# Side-chain swaps in a minibinder against excisionase

The starting design was an 80-residue minibinder that sat against its target, excisionase, using one strand and one helix. Nothing was tested at the bench: every structure and every effect on binding is a model's prediction.

Target sequence: MTLLTAQEIMQKYHYKKSTFYERRKECLLSDYQDAVILDGKTLINERRWEEFIQYRSEKKKRKLMGID

Starting design: GLSYTVKQMREEKGILRVTLTVDGRRYSAYGRDGKLMIQEIDENGNTSPVRELSKDDIKRALGPDMELALFLIDIIEIAQ

The predicted pose of the binder on its target:
């Protein structure tokens, strides 16, 4: 299990700070909320976050195609 | 900084309910009507009365710890 800090996630995915915290909020509302661990700071389970990113991408694709 | 851990999160119908420990004290919280509804849980499982905290109350109390403050504000906004 690979845990990344907020800064490491921002660097890996080239997120601005505001983008990361908006995505964290979105993740908390999703089935992937276990990707977010708050323990003195935000820690992100890298594998679950990648799954959340994939889910988000598929949701957007389905919306554009009218399948949602 | 604060010593905190979010122990449990449960989402139901757009409401995120959390159990967290802050500086060794255990709390249960959720968002309602633009406020954080929070209560302390003692070692025996007894709960304090629910307190209502506005977003401004949270920023004022936890401003130096932006990560926890933002998380508690997210709980409020998710419930809206």
């Amino acid at each position: 299990m690979t845990l990344l800090t907020a800064q490491e996630i921002m660097q890996k995915y080239h997120y601005k700070k505001s983008t990361f915290y908006e995505r964290r909020k979105e993740c908390l509302l999703s089935d992937y909320q276990d990707a977010v661990i708050l323990d003195g700071k935000t820690l992100i389970n890298e594998r679950r976050w990648e799954e959340f990113i994939q889910y988000r991408s598929e949701k957007k694709k389905r919306k554009l195609m009218g399948i949602d | 900084g604060l010593s905190y851990t979010v122990k449990q999160m449960r989402e139901e119908k757009g409401i995120l309910r959390v159990t967290l420990t802050v500086d060794g004290r255990r709390y249960s919280a959720y968002g309602r009507d633009g406020k954080l509804m929070i209560q302390e849980i003692d070692e025996n499982g007894n709960t304090s009365p629910v307190r209502e905290l506005s977003k401004d109350d949270i920023k004022r109390a936890l401003g130096p710890d932006m990560e926890l403050a933002l998380f508690l504000i997210d709980i409020i906004e998710i419930a809206q």

The binder's first strand paired with the target's backbone, Tyr4 with target Gly40 and Val6 with target Leu38. Between them, binder Thr5 hydrogen-bonded to target Asp39. The binder's second helix, from Glu67 to Ile78, lay across a target surface that mixed charged Arg24 and Lys25 with greasier Tyr21, Leu28, Leu29 and Leu38.

## Step 1: E11R

Binder Glu11, on the first strand, only grazed target Gln33. With E11R, the binder was predicted to bind far more strongly than the start, and the swap was kept.

Arg11 formed a salt bridge with target Asp31, rested on Leu29 and hydrogen-bonded to its backbone. A long, positive side chain probably suits this acidic spot better than a negative one. Binder Leu16 also gained contact with target Leu28.

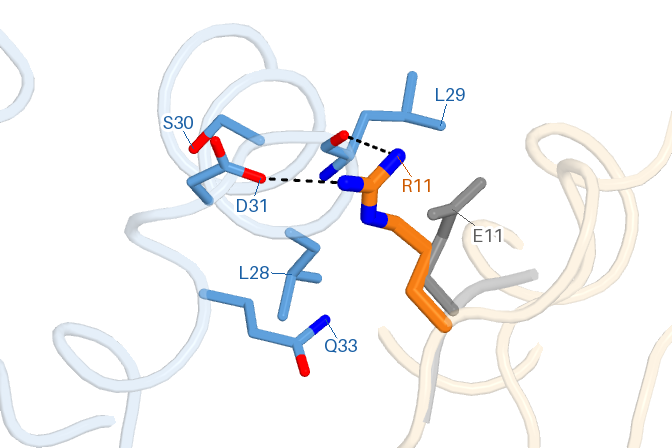
E11R beside target Leu29, Asp31 and Gln33, with the old side chain gray, the new one orange and target residues blue. Here and below, any dashes link polar atoms that lie close in one sampled model; the text follows the consensus of the predictions, so the two can differ.

## Step 2: L16E and L70V

Binder Leu16, on the second strand, touched target Leu28, while Leu70, on the helix, touched target Tyr21. Together, the swaps sharply reduced predicted affinity and were dropped.

No reliable pose emerged. A charge beside a leucine could be responsible, as could a shorter, branched residue in the helix.

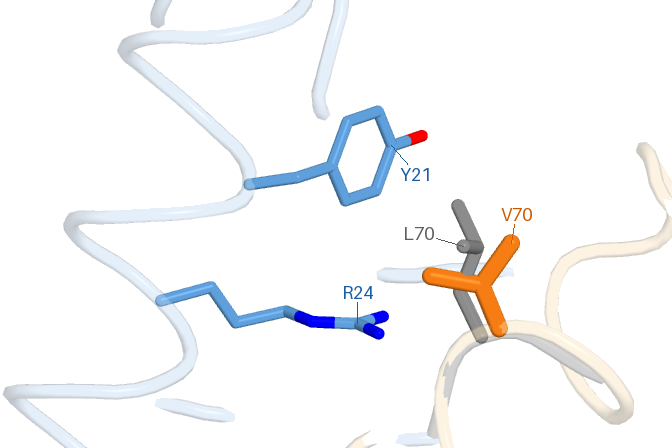
L70V near target Tyr21 and Arg24.

## Step 3: F71H and D74A

On the binder's helix, Phe71 lay against target Leu28 and Leu38, and Asp74 formed a salt bridge with target Arg24. Modelled binding under these swaps was severely impaired.

The binder could not be placed with confidence. Making the ring polar while deleting the acid may have undermined two neighboring contacts at once.

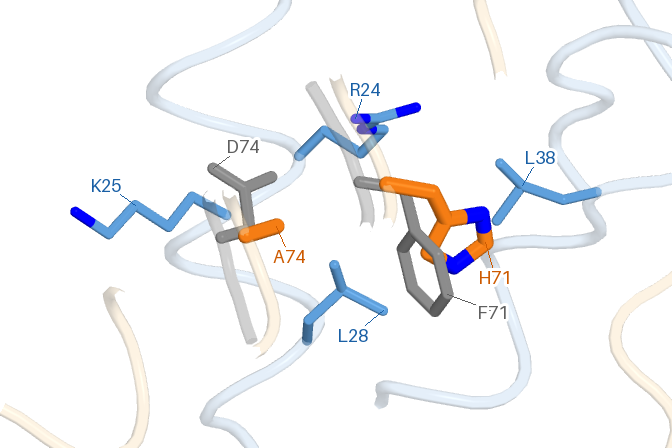
F71H and D74A laid onto the earlier design's pose, with target Arg24, Lys25, Leu28 and Leu38.

## Step 4: F71Y

This swap added a hydroxyl to binder Phe71, the ring against target Leu28 and Leu38. According to the prediction, the variant bound worse than the best design so far.

Tyr71 still touched both leucines, but its hydroxyl probably fit poorly in such greasy surroundings. Losses elsewhere included binder Arg11's salt bridge.

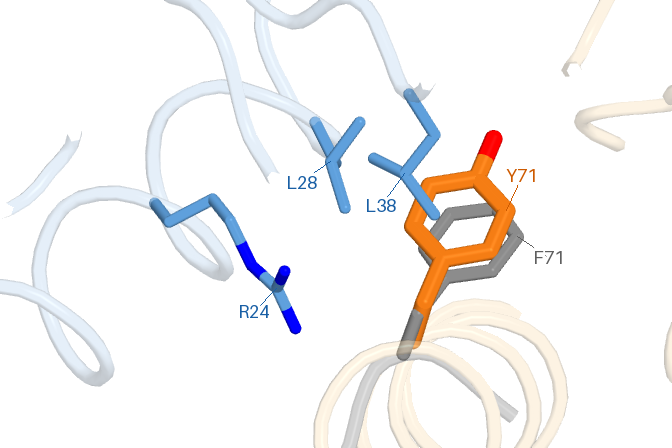
F71Y among target Arg24, Leu28 and Leu38.

## Step 5: F71W and E77K

Binder Phe71 spanned the two target leucines, and Glu77, farther along the helix, paired with target Lys25. The double variant was predicted to bind far more weakly than the best design so far.

Its position on the target was uncertain. Both the bulkier ring and repulsion between lysines are plausible causes.

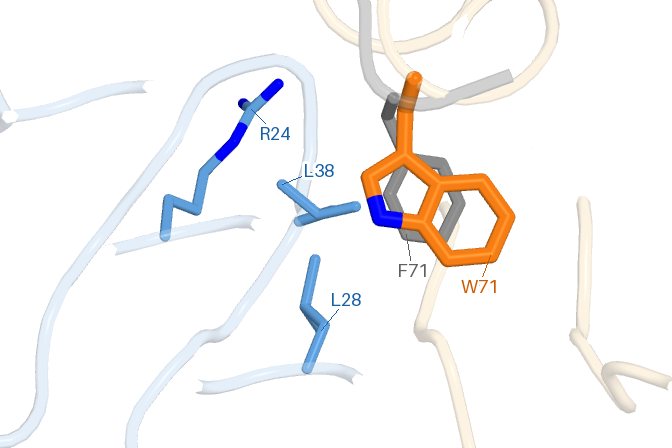
F71W beside target Arg24, Leu28 and Leu38.

## Step 6: F71L

Leucine replaced the binder's Phe71 ring at target Leu28 and Leu38. The swap greatly reduced computed affinity.

Leu71 reached only Leu38, and binder Leu16 also lost touch with target Leu28. Being hydrophobic was apparently not enough without the ring's reach and shape.

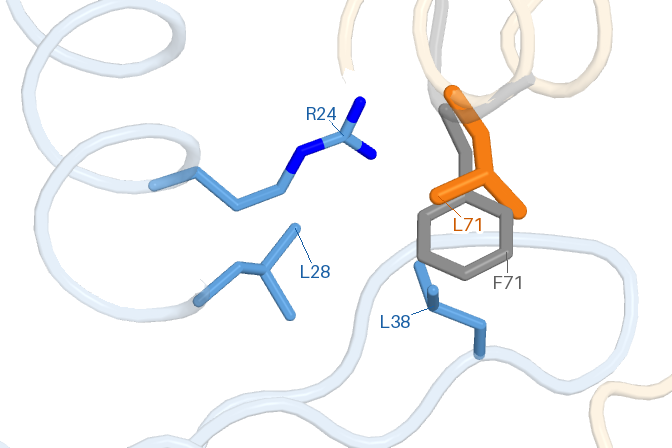
F71L with target Arg24, Leu28 and Leu38.

## Step 7: V6W and F71M

Binder Val6 and Phe71 both leaned on target Leu38, one from the strand and one from the helix. Predicted binding with both swapped was badly impaired.

There was no dependable pose to inspect. Tryptophan may have crowded the strand pairing, or flexible methionine may have been a poor substitute for a ring.

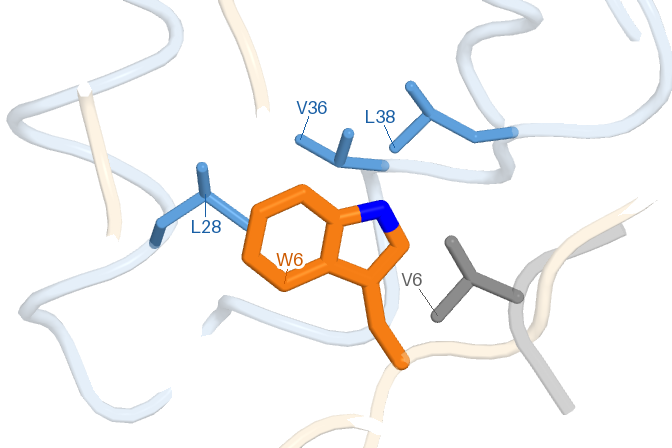
V6W laid onto the earlier design's pose, near target Leu28, Val36 and Leu38.

## Step 8: Y4W and L70R

Binder Tyr4 covered target Leu38 and Gly40, while binder Leu70 rested on target Tyr21. According to the prediction, this variant bound better than the best design so far, and both swaps were carried forward with E11R.

Trp4 kept the backbone pairing and extended its contact to target Lys41. Arg70 stayed on Tyr21, though close to the like charge of target Lys17, and binder Leu16 slipped off target Leu28. The broader ring may explain the gain, but neither swap was tested alone.

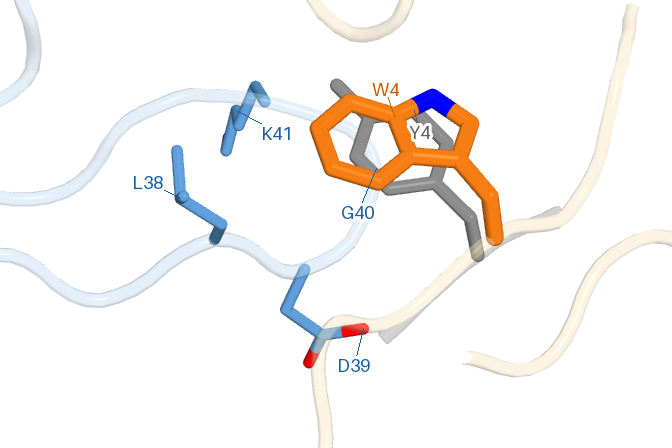
Y4W beside target Leu38, Gly40 and Lys41.

## Step 9: V6M

Binder Val6 met target Leu38 through both backbone and side chain. The V6M variant was predicted to bind far more weakly than the best design so far.

Met6 kept both contacts, but binder Trp4 lost target Lys41 and binder Arg11 lost target Leu29. Compact, branched valine may seat the whole strand better than a longer residue.

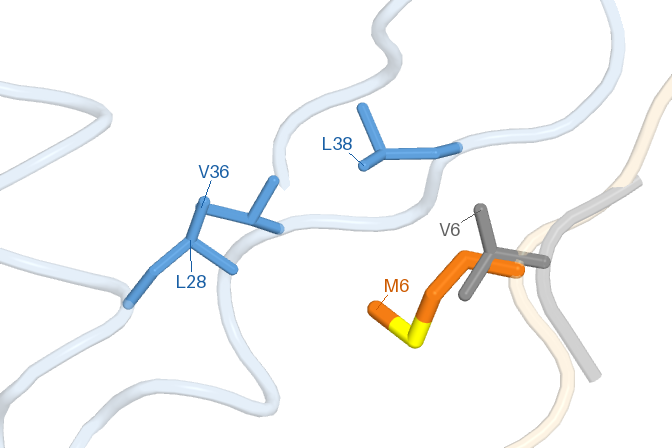
V6M near target Leu28, Val36 and Leu38.

## Step 10: W4F and E67D

Binder Trp4 covered target Leu38, Gly40 and Lys41. On the helix, Glu67 hydrogen-bonded to target Tyr21 and Thr42 and paired with Arg24. Shrinking both residues reduced predicted affinity.

Phe4 no longer reached Lys41, and Asp67 kept Arg24 and Thr42 but lost Tyr21. Either loss of reach could account for the decline.

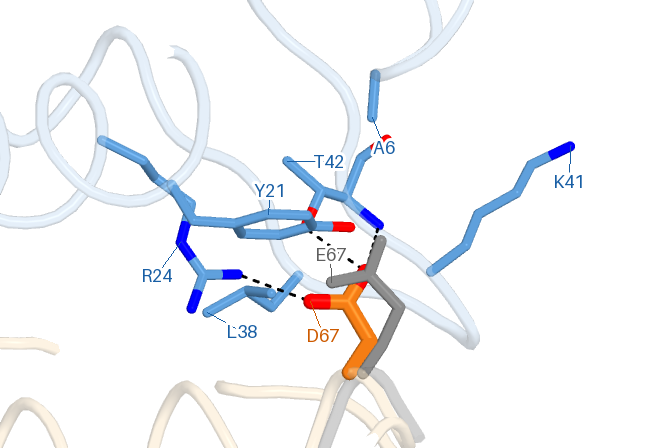
E67D among target Tyr21, Arg24 and Thr42.

## Step 11: R70I and I73V

Binder Arg70 lay on target Tyr21 near Lys17, while Ile73, on the same helix, had no consistent target contact. Modelled binding was roughly preserved, and the swaps were not adopted.

Ile70 touched Tyr21 without the charge conflict, though binder Arg11 lost target Leu29. Arginine therefore seems dispensable at position 70.

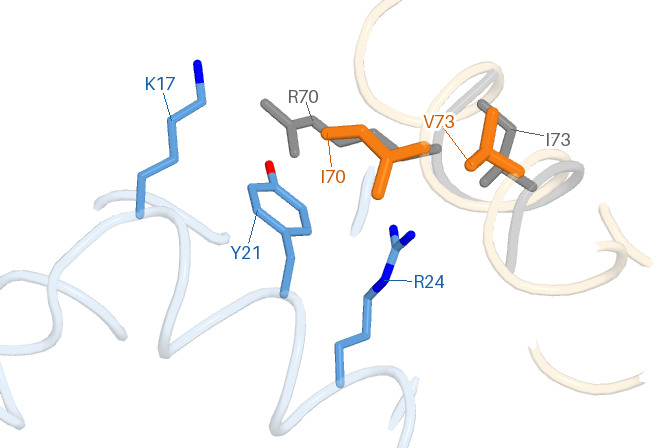
R70I and I73V with target Lys17, Tyr21 and Arg24.

## Step 12: R70D

This swap reversed the charge of binder Arg70, next to target Tyr21 and Lys17. According to the prediction, the variant bound worse than the best design so far.

Asp70 lost Tyr21 and only brushed target Arg24. Covering the tyrosine likely matters more here than complementing the nearby positive charges.

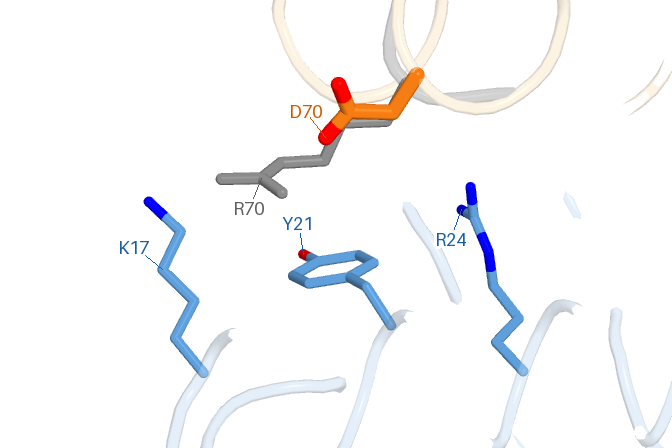
R70D near target Lys17, Tyr21 and Arg24.

## Step 13: F71W and E77Q

Binder Phe71 touched target Leu28 and Leu38, and binder Glu77 formed a salt bridge with target Lys25. This variant was predicted to bind far more weakly than the best design so far.

Trp71 kept only Leu38, neutral Gln77 hardly reached Lys25, and binder Arg11 lost its salt bridge too. Both swaps may have contributed.

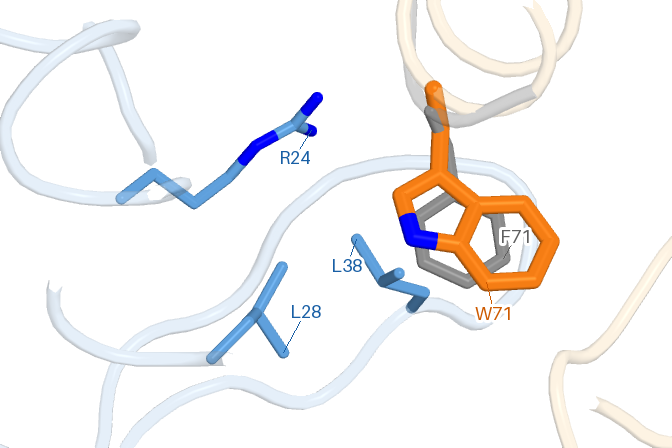
F71W among target Arg24, Leu28 and Leu38.

## Step 14: M9Q

Binder Met9, on the first strand, nestled against target Leu28 and Gln33. Swapping it for glutamine reduced computed affinity.

Gln9 made only glancing contact with those residues and target Val36. The two side chains are similar in length, so methionine's nonpolar character was probably what counted.

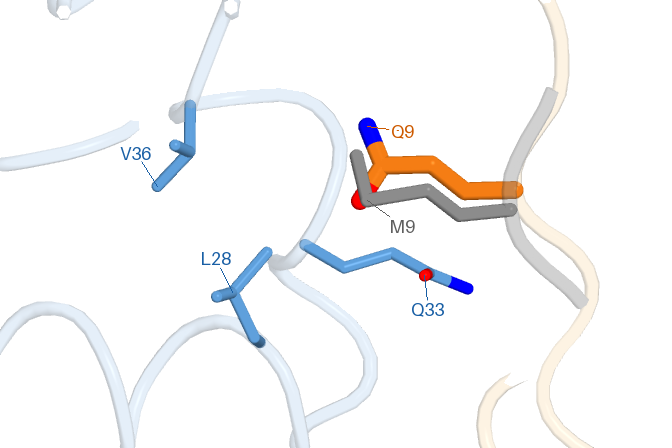
M9Q beside target Leu28, Gln33 and Val36.

## Step 15: L16F

By now, binder Leu16 only skimmed target Leu28 and Gln33. Predicted binding under L16F was about the same, and leucine stayed.

Phe16 made equally little contact, suggesting that extra hydrophobic bulk adds little at this edge of the interface.

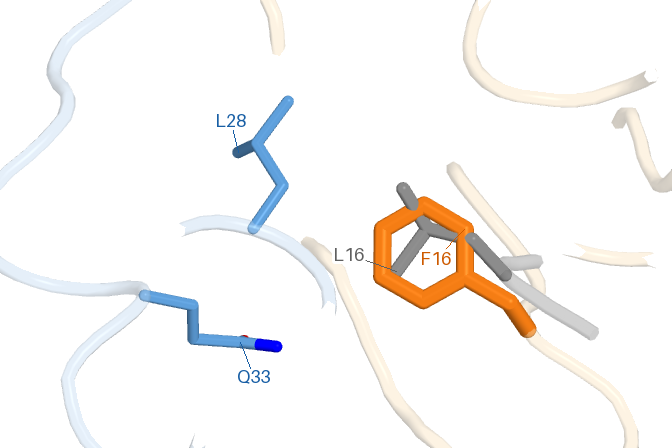
L16F near target Leu28 and Gln33.

## Step 16: R11W

Binder Arg11 paired with target Asp31 and hydrogen-bonded to the backbone of Leu29 and Ser30. According to the prediction, R11W bound worse than the best design so far.

Trp11 merely grazed Leu29. This stretch of the target seems to reward charge and hydrogen bonding more than size.

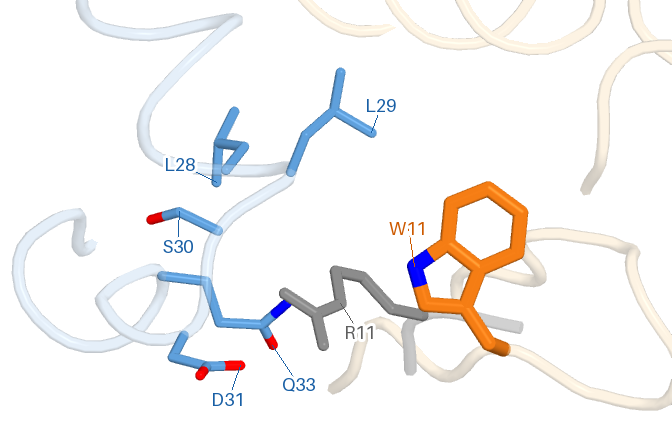
R11W beside target Leu29, Ser30 and Asp31.

## Step 17: W4D

Binder Trp4 spread across target Leu38, Gly40 and Lys41. With aspartate there, the binder was predicted to bind far more weakly than the best design so far.

Asp4 retained only the backbone bond to Gly40. Despite new contacts with target Leu28 elsewhere, binder Thr5 lost its hydrogen bond and Arg11 its salt bridge. The strand likely needs a ring here as well as backbone pairing.

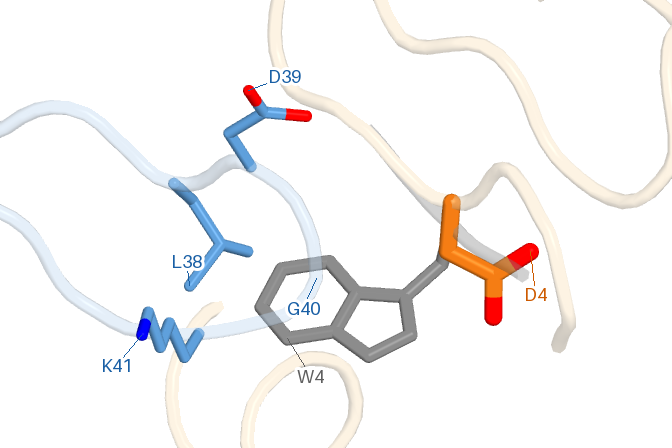
W4D with target Leu38, Asp39, Gly40 and Lys41.

## Step 18: F71W

This time, tryptophan replaced binder Phe71 at target Leu28 and Leu38 with no accompanying swap. It sharply reduced predicted affinity.

Although larger, Trp71 lost Leu28 and kept only Leu38, which suggests a mismatch in shape. This swap alone could have been enough to sink steps 5 and 13.

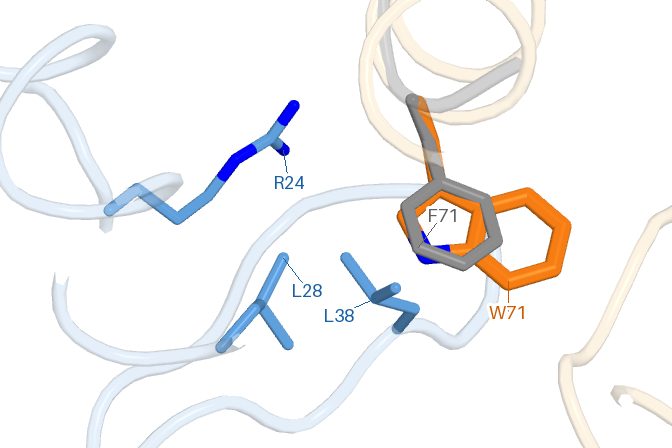
F71W near target Arg24, Leu28 and Leu38.

## Step 19: F71I

Branched isoleucine replaced binder Phe71 against target Leu28 and Leu38. Modelled binding was severely impaired.

Like leucine, Ile71 touched only Leu38, and binder Thr5, Met9 and Arg11 each lost a contact. It was probably too short to span both leucines.

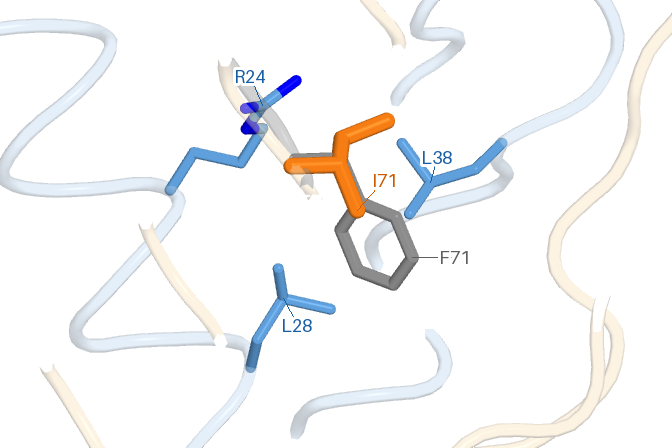
F71I beside target Arg24, Leu28 and Leu38.

## What this target wants from a binder

The best design overall came from step 8. It carried Y4W, E11R and L70R, had a confidently modelled interface and was predicted to bind far better than the start.

Final design: GLSWTVKQMRREKGILRVTLTVDGRRYSAYGRDGKLMIQEIDENGNTSPVRELSKDDIKRALGPDMELARFLIDIIEIAQ

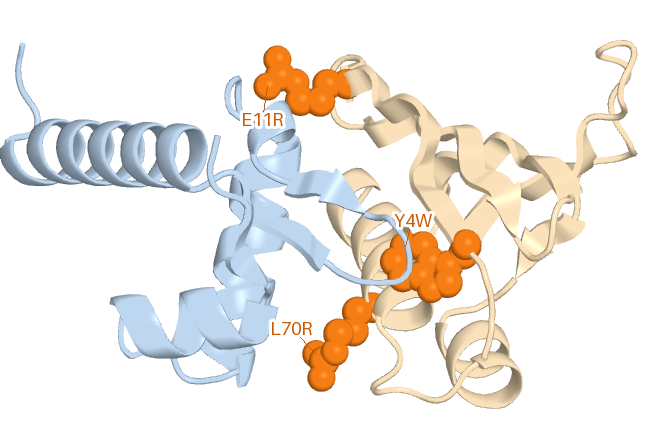
The final complex, with the target pale blue, the binder pale orange and side chains that differ from the start as orange spheres.

Along the binder's strand, the predictions favor backbone pairing with target Leu38 and Gly40, supported by a broad aromatic at position 4 and compact valine at 6. They also favor nonpolar methionine at 9 against target Leu28, and arginine at 11 facing target Asp31.

On the binder's helix, they favor phenylalanine at 71, spanning target Leu28 and Leu38. Every variant that replaced it fared worse. Position 70 appears more tolerant, provided it covers target Tyr21. Acids at 67, 74 and 77 complement target Arg24 and Lys25, though none was changed alone.

The predictions argue against longer side chains at 6, aspartate at 4 or 70, polar groups facing the target's leucines, and bulk in place of positive charge at 11.